# Mutating a minibinder against a Chitinophaga siderophore-interacting protein

The target is a siderophore-interacting protein from Chitinophaga, possibly one domain of it.

Target sequence: MNLVKRAAISLLENALGKTGTVLSVRSWQPATFFEIEAHFPEMSMDKWTVAQHMKVKVAEGVYRDYTPACWDAAAKVCTLLVDAVQDGPGANWARNLKAGDVITHVGVGSALHRPETTGAMYALGDLSALGHFLALAQLAQSPVTTVIAAKEPMHREYLEKFSGVTHVLQHDKGGEAALLQWWQQHQPGNGTIYVAGHMYTCIALRKAIKAGGFEGRIKVAGFWK

Starting binder: SRRARRELARELEEAFRETARVILQAMENSGGDPEENRKLIRIFFRIQPPLVKIFIREMRKLQ

In silico complex, binder last:
């Protein structure tokens, strides 16, 4: 029974709710990843200095966080990149979206990751983190080396075409082995490493990278378990 | 049952945490603007009494 929780969400929606309009939806093959371009007329994207989480209504009483990426502040357009490999309300929502549909959300908040102004920046994660890393790279004043582990061969082919993705790796569960191997082979000695995606993979990577003598900063954001 | 009442109480706790999280995220997005933060705090407190009323109503149904 979740009547109290649904009531809380409804009260928040009534007080803070805003809308956007879907401009286009692009489904990858297999259709477990979606690029959703949308117009958000009430969004002040020019004020963003840190990656954002938008809390999006995906079903009645159900919200999911997605990171707006590839935004045009003047047009008030951004892209939501949705990893739908696991079934659920968010995956179902993304599969059924089409141009002209309304997106309901309760605004944005900090994803806690700000690009550094100096030093090398590395972003390591799985497809669930792609939007987060693209947002980080768009905010950054220096290049970000972005490393994405992805299970599906066709998804890796799509990733190879992204100008904001530097390395594409094959992964198993959460990409832990592949991302660790990448780090071991490239061993950046300093800078800032951003790790996002599978929570347990992020924790393991931080531990291994610290143990390996990395002297920079490691920032972690878990999106799924 | 006792199990049902404990589950409803946990549901309220989760609701408080979630509403607080949404408001705190919005305050962070404002960049610490005192005027926006004051508005957001007022919203947070405005939504709690109706939520508690729903909780009390549901709790009464469990015995």
């Amino acid at each position: 029974m979740n009547l109290v929780k649904r009531a809380a969400i409804s009260l928040l929606e009534n007080a803070l709710g805003k809308t956007g309009t879907v401009l286009s939806v692009r489904s990858w093959q297999p259709a477990t990843f979606f690029e959703i371009e949308a117009h958000f007329p009430e969004m002040s994207m020019d004020k963003w200095t840190v990656a954002q989480h938008m809390k999006v209504k995906v079903a009645e009483g159900v919200y999911r966080d997605y990171t707006p990426a590839c935004w045009d502040a003047a047009a008030k357009v951004c892209t939501l990149l949705v990893d739908a490999v696991q079934d659920g309300p968010g995956a179902n929502w993304a599969r059924n979206l089409k141009a002209g549909d309304v997106i309901t959300h309760v605004g944005v908040g900090s994803a806690l990751h700000r690009p550094e102004t100096t030093g090398a920046m590395y972003a390591l994660g799985d497809l669930s983190a792609l939007g987060h890393f693209l947002a980080l790279a768009q905010l950054a004043q220096s290049p970000v080396t972005t490393v994405i582990a992805a299970k599906e061969p066709m998804h890796r082919e799509y990733l190879e075409k992204f100008s904001g993705v530097t390395h594409v790796l094959q992964h198993d569960k959460g990409g832990e082995a592949a991302l660790l191997q990448w780090w071991q082979q490239h061993q950046p000695g300093n800078g800032t490493i951003y790790v996002a995606g599978h929570m347990y993979t992020c924790i393991a990577l931080r531990k291994a990278i610290k143990a390996g003598g990395f002297e920079g900063r490691i920032k972690v954001a878990g999106f799924w378990k | 049952s006792r199990r049902a009442r404990r589950e409803l109480a946990r549901e309220l706790e989760e609701a408080f945490r979630e509403t607080a999280r949404v408001i705190l995220q919005a305050m962070e997005n404002s960049g610490g603007d005192p005027e926006e933060n004051r508005k957001l705090i007022r919203i947070f407190f405005r939504i709690q009494p109706p939520l508690v009323k729903i909780f009390i109503r549901e709790m009464r149904k469990l015995q």

All structures and binding changes here come from computer predictions, with nothing measured at the bench.

## R3K

R3K gives a poorer predicted binder than the starting design. The binder's R3, on helix 1, has no consistent contact with the target, yet the lysine version cannot be placed reliably. The contacts do not explain this result.

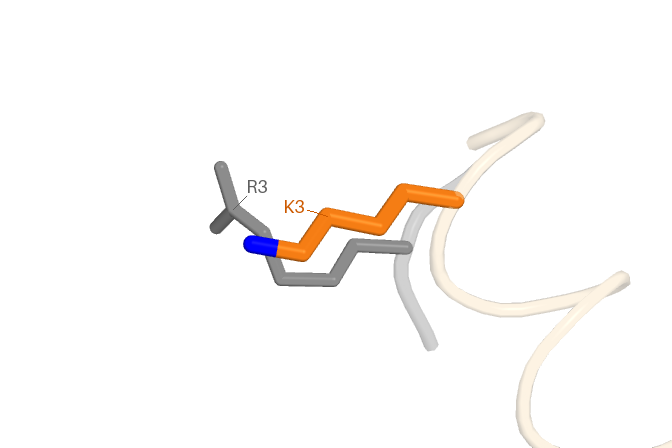
R3K, with the old side chain gray and the new one orange; target residues, blue in close-ups, are too distant to appear here. Each close-up shows one of several predicted models, with close polar atoms joined by dashes; the text counts only contacts that most of the models share.

## E11M/E58R

With E11M/E58R, the modelled interface deteriorates sharply, and no trustworthy pose remains. The binder's E11, on helix 1, normally hydrogen-bonds to the backbone of target L3, V4 and K5. These residues begin a helix, where exposed NH groups welcome a carboxylate, and methionine cannot supply such a cap. That is a likely cause, although binder E58, which lies against target L3 from helix 2, changes too.

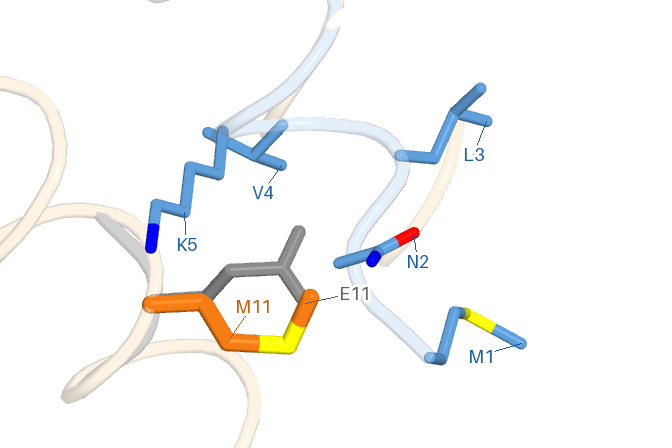
E11M overlaid on the earlier pose, beside target residues M1 through K5.

## E11R/A15W

E11R/A15W is predicted to diminish binding greatly. Arginine removes the capping carboxylate and brings positive charge near target K5. Tryptophan may also crowd the spot where the binder's small A15 grazes target V4, K5 and A8. Without a dependable pose, both explanations remain inferences.

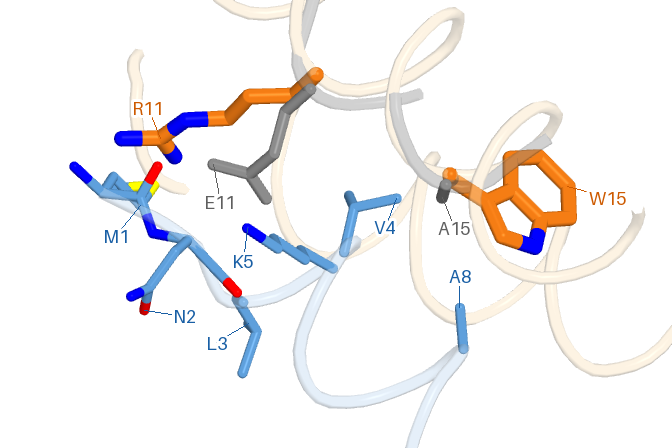
E11R/A15W superimposed on the earlier pose, with target M1 through K5 and A8.

## E28S/F55L

The E28S/F55L mutant is far inferior by the score. Originally, binder E28 only brushes target S110, and binder F55 only brushes target V4. Such light contacts do not account for the mutant's failure to dock convincingly.

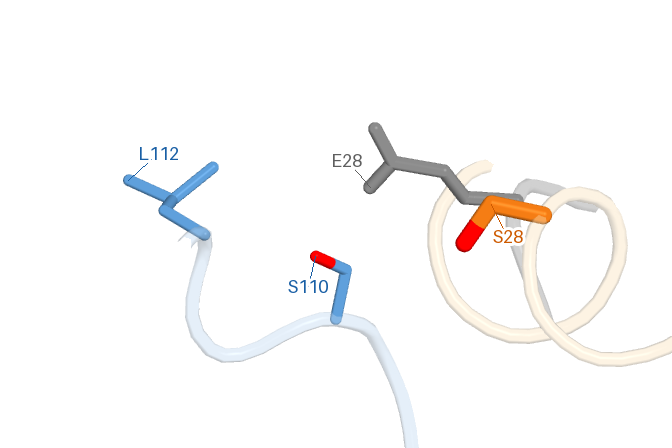
E28S near target S110 and L112.

## Q25N/I43K

Q25N/I43K is predicted to be very harmful, leaving the binder's position uncertain. In the starting binder, Q25 on helix 1 rests against target G109, and I43 on helix 2 meets target A15 and L16. A charged lysine plausibly suits that nonpolar patch badly, but this pair alone cannot separate the two mutations.

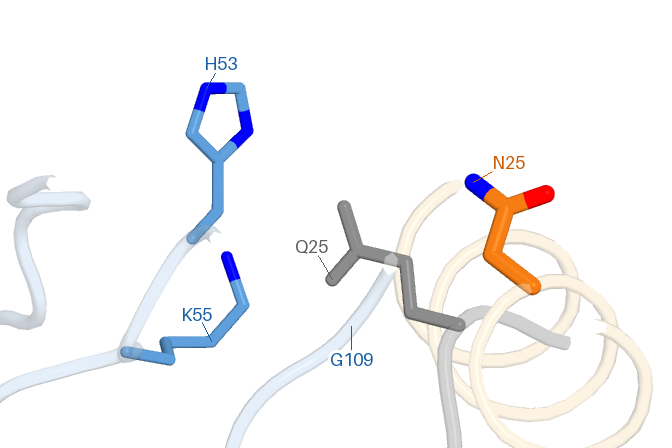
Q25N placed on the earlier pose, near target H53, K55 and G109.

## I47F

The modelled interface deteriorates with I47F, so the starting design remains the current lead. On helix 2, phenylalanine keeps isoleucine's contacts with target L11 and L12 and also reaches target A15. However, binder L51 trades target V4 for L11, and binder E11 loses its bond to the target's K5 backbone. The larger ring may be shifting the fit elsewhere.

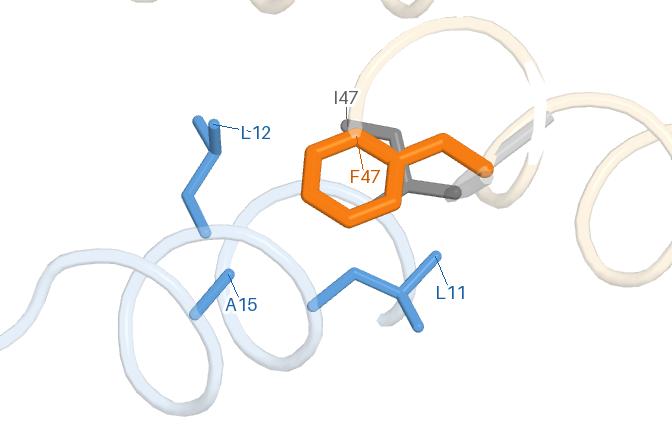
I47F among target L11, L12 and A15.

## Q25N/P50A

Q25N/P50A is predicted to boost binding greatly and becomes the current lead. Binder N25 keeps the contact with target G109. Binder A50 only skims target L11, which the proline pressed against, while neighbouring L51 picks up that contact. Meanwhile, binder E11 loses its bonds to the backbone of target L3 and K5, and binder T19 leaves target L12.

Those contacts hardly explain the gain. Proline disrupts helical hydrogen bonding, so alanine may steady helix 2, though neither mutation is tested alone. Q25N is evidently acceptable here, which raises suspicion of I43K in the earlier pair.

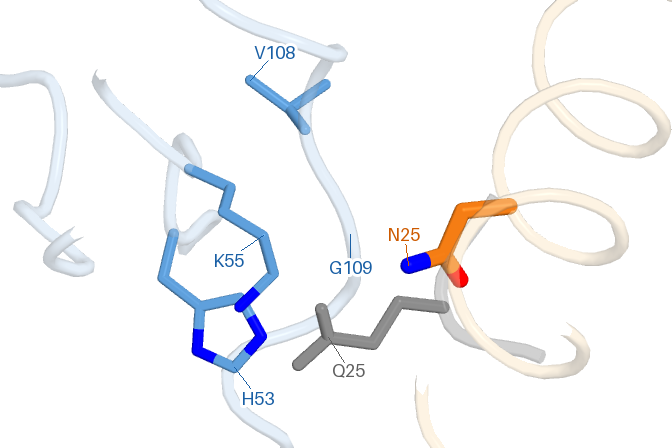
Q25N with target H53, K55, V108 and G109.

## N29Q

Adding N29Q improves the modelled interface, and it is carried forward. On helix 1, N29 hydrogen-bonds to the backbone of target V108. Glutamine, longer by a methylene, lies against V108 and bonds to target Q52 instead. Binder T19 also regains target L12, and binder E28 forms a hydrogen bond to target S110. The extra reach seems to seat this end of the helix better against the target's strands.

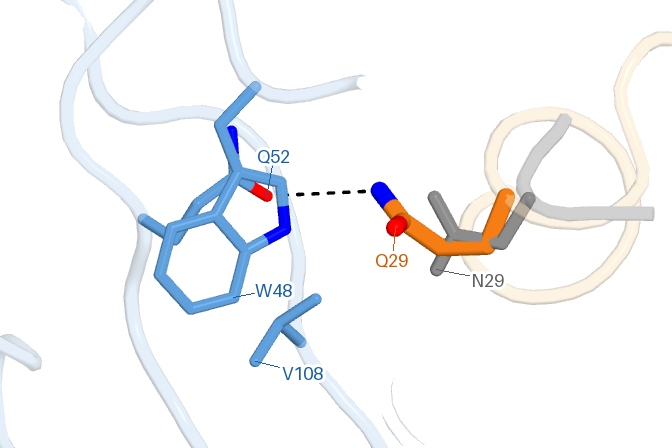
N29Q alongside target W48, Q52 and V108.

## I43L/F55K

I43L/F55K is a much poorer predicted binder than the current lead. Leucine keeps position 43 against target A15 and adds L16, while K55 loses phenylalanine's faint contact with target V4. These small changes leave the drop unexplained, though replacing an aromatic with a charge might disturb the binder's own packing.

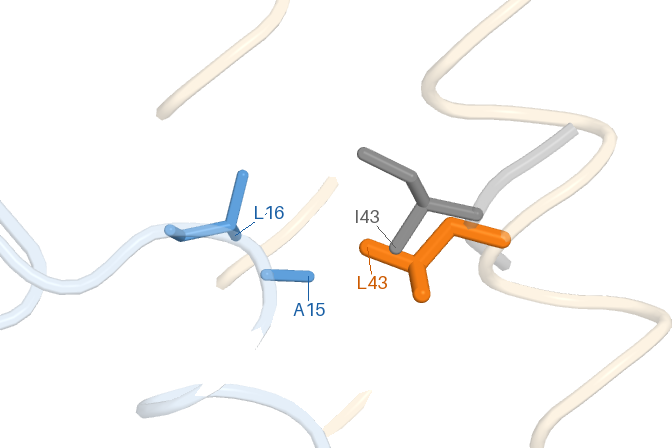
I43L next to target A15 and L16.

## E11F/T19L

Combining E11F and T19L is predicted to be strongly harmful. In the current lead, E11 again bonds to the backbone of target L3, V4 and K5. Phenylalanine touches target N2 and K5 but cannot make those bonds, and L19 has less contact with target L12 than threonine does. New packing by binder L8, A50 and I54 apparently fails to compensate.

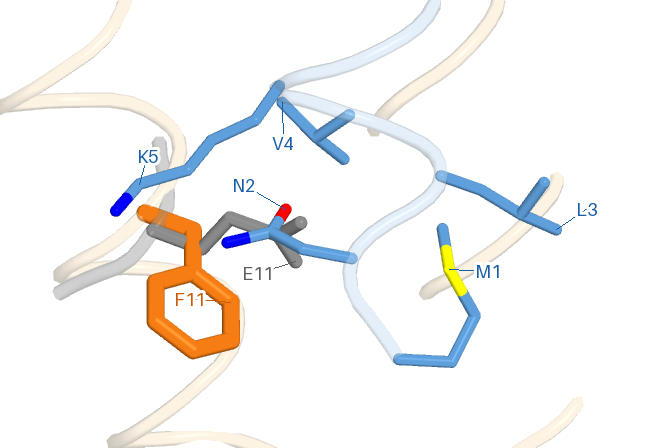
E11F beside target M1 through K5.

## I43S/L51F

By the score, I43S/L51F is far inferior, and no reliable complex emerges. The lead's I43 contacts target A15, while its L51 nestles against target A7, A8 and L11. Serine gives up hydrophobic surface, and phenylalanine may be too bulky for such close helix packing. Either could be responsible.

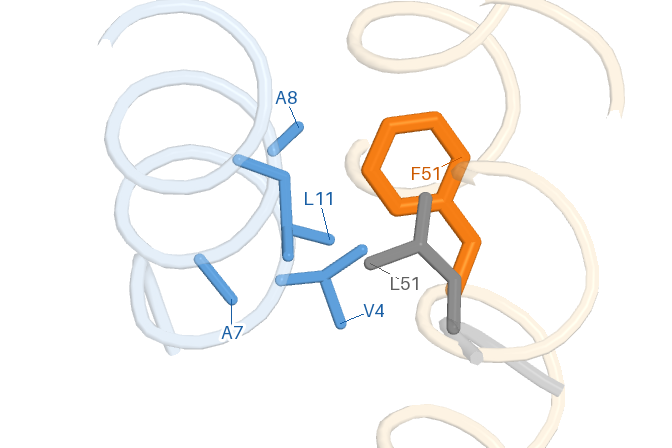
L51F with target V4, A7, A8 and L11.

## E11D/E28I

The modelled interface deteriorates greatly with E11D/E28I. Binder D11 hydrogen-bonds to target N2 and forms a salt bridge with target K5, which binder E14 now touches too, but the backbone cap is gone. Isoleucine at position 28 also forfeits the hydrogen bond to target S110. Losing polar anchors at separate points along helix 1 probably outweighs the new contacts.

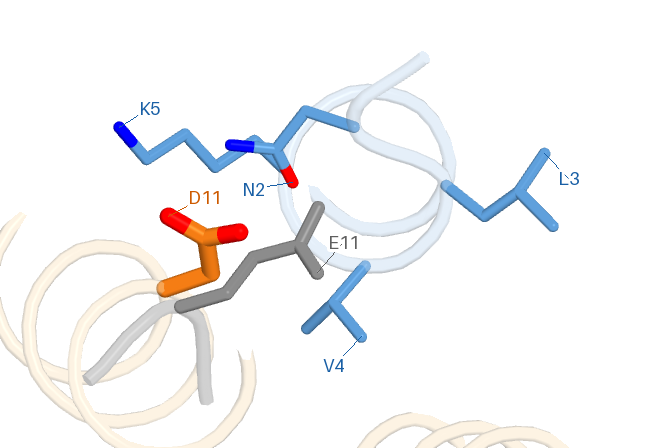
E11D near target N2, L3, V4 and K5.

## R46V/I54W

R46V/I54W is predicted to diminish binding severely, with no credible pose. Both helix 2 residues make only glancing contacts in the lead, R46 with target A15 and I54 with target V4 and A7. Tryptophan may not fit, and valine favors helices less than arginine does, but the contacts settle neither idea.

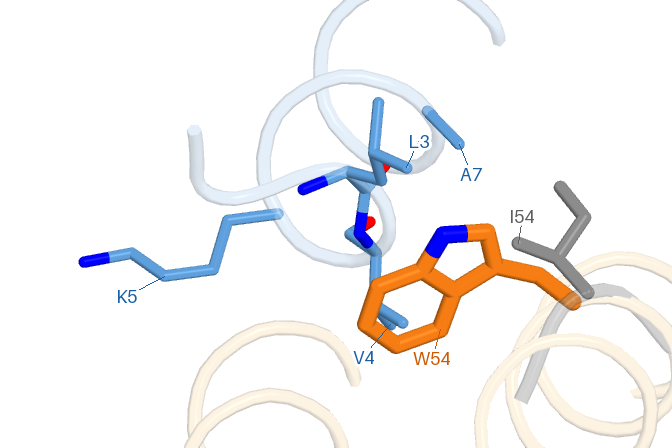
I54W overlaid on the earlier pose, with target L3, V4, K5 and A7.

## E11W/E28Y

E11W/E28Y makes a far poorer predicted binder. Tryptophan lies against target M1 and N2 without capping the helix. Tyrosine loses glutamate's bond to target S110 and scarcely reaches target T49. Aromatic bulk appears to be a poor substitute for these hydrogen bonds.

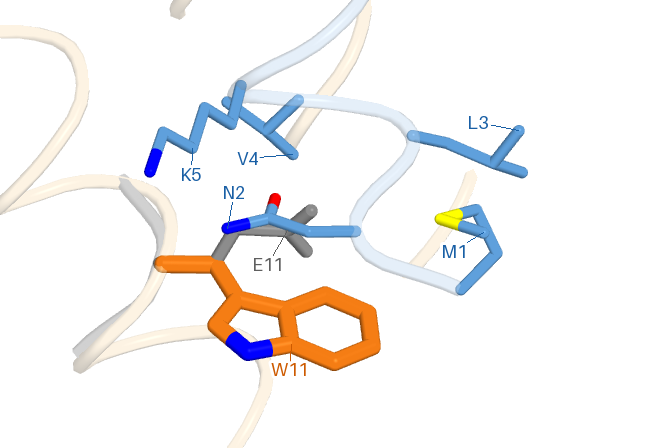
E11W alongside target M1 through K5.

## E11D/K39R

E11D/K39R is superior by the score and becomes the current lead. This time aspartate keeps the backbone bonds to target L3, V4 and K5 while contacting M1, N2 and V4. On helix 2, R39 grazes target A15 and L16, whereas lysine has no lasting contact. Binder A15, E18 and I23 gain packing against target K5, I9 and L12, respectively, although binder Q29 loses its bond to target Q52.

The shorter acid may draw helix 1 closer. Since E11D also appears in the unsuccessful E11D/E28I pair, any benefit seems to depend on context, perhaps on keeping E28. K39R may contribute as well.

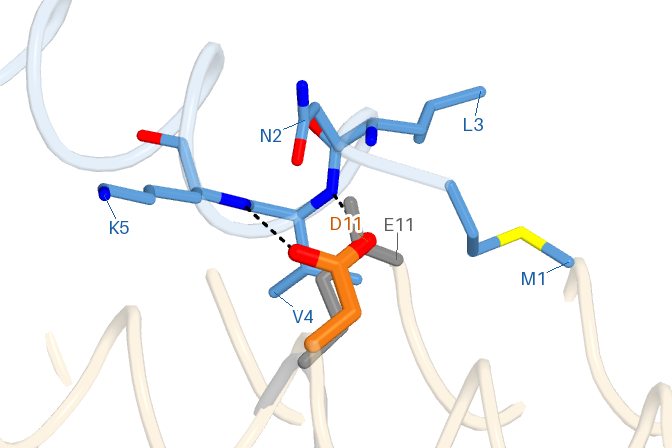
E11D with target M1, N2, L3, V4 and K5.

## L51A/E58Y

L51A/E58Y is predicted to be highly harmful. Binder L51 covers target V4, A7 and A8, whereas alanine only just reaches V4. Y58 preserves the contact with target L3, and binder I54 gains V4, but binder E18 loses its packing against target I9 and K55. A gap left by leucine is a plausible cause, though tyrosine's effect is not isolated.

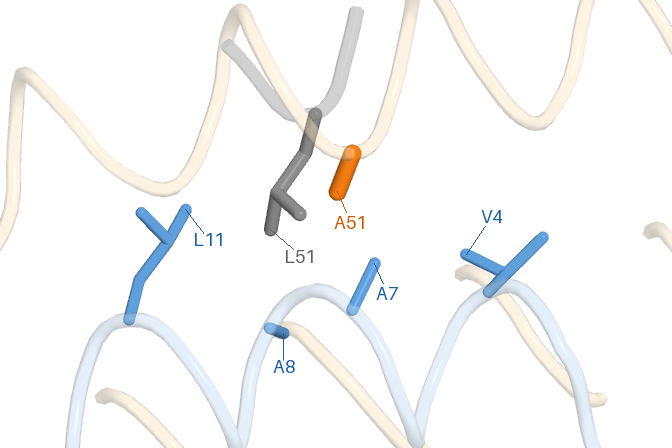
L51A facing target V4, A7, A8 and L11.

## The resulting design and what the target wants

The best design overall carries E11D/Q25N/N29Q/K39R/P50A. It is a far better predicted binder than the start, with a confidently modelled interface.

Final sequence: SRRARRELARDLEEAFRETARVILNAMEQSGGDPEENRRLIRIFFRIQPALVKIFIREMRKLQ

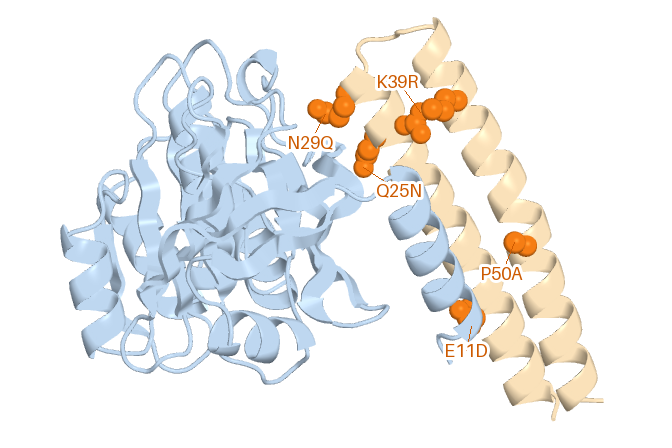
The final complex, with the target pale blue, the binder pale orange and the side chains changed from the start as orange spheres.

The predictions favor a carboxylate at binder position 11 that caps the target helix at L3, V4 and K5. Either glutamate or aspartate can do this. Along that helix, they favor closely fitted, mostly aliphatic binder residues: A15 and L51 near target V4, then T19, V22, I23 and I47 around target L12, and L40 and I43 by target L16 and A15.

Against the target's strands, the favored binder residues are mainly polar. E18 pairs with target K55, N25 and Q29 lie against target V108, and E28 bonds to target S110. Alanine at binder position 50 and arginine at 39 are also favored, each as part of a pair.

The predictions argue against an aromatic at position 47. They also disfavor losing the acid at 11 or 28, enlarging or shrinking L51, putting a polar residue at 43, or placing tryptophan at 15 or 54. Those latter warnings all come from double mutants, so the blame on any single position is tentative.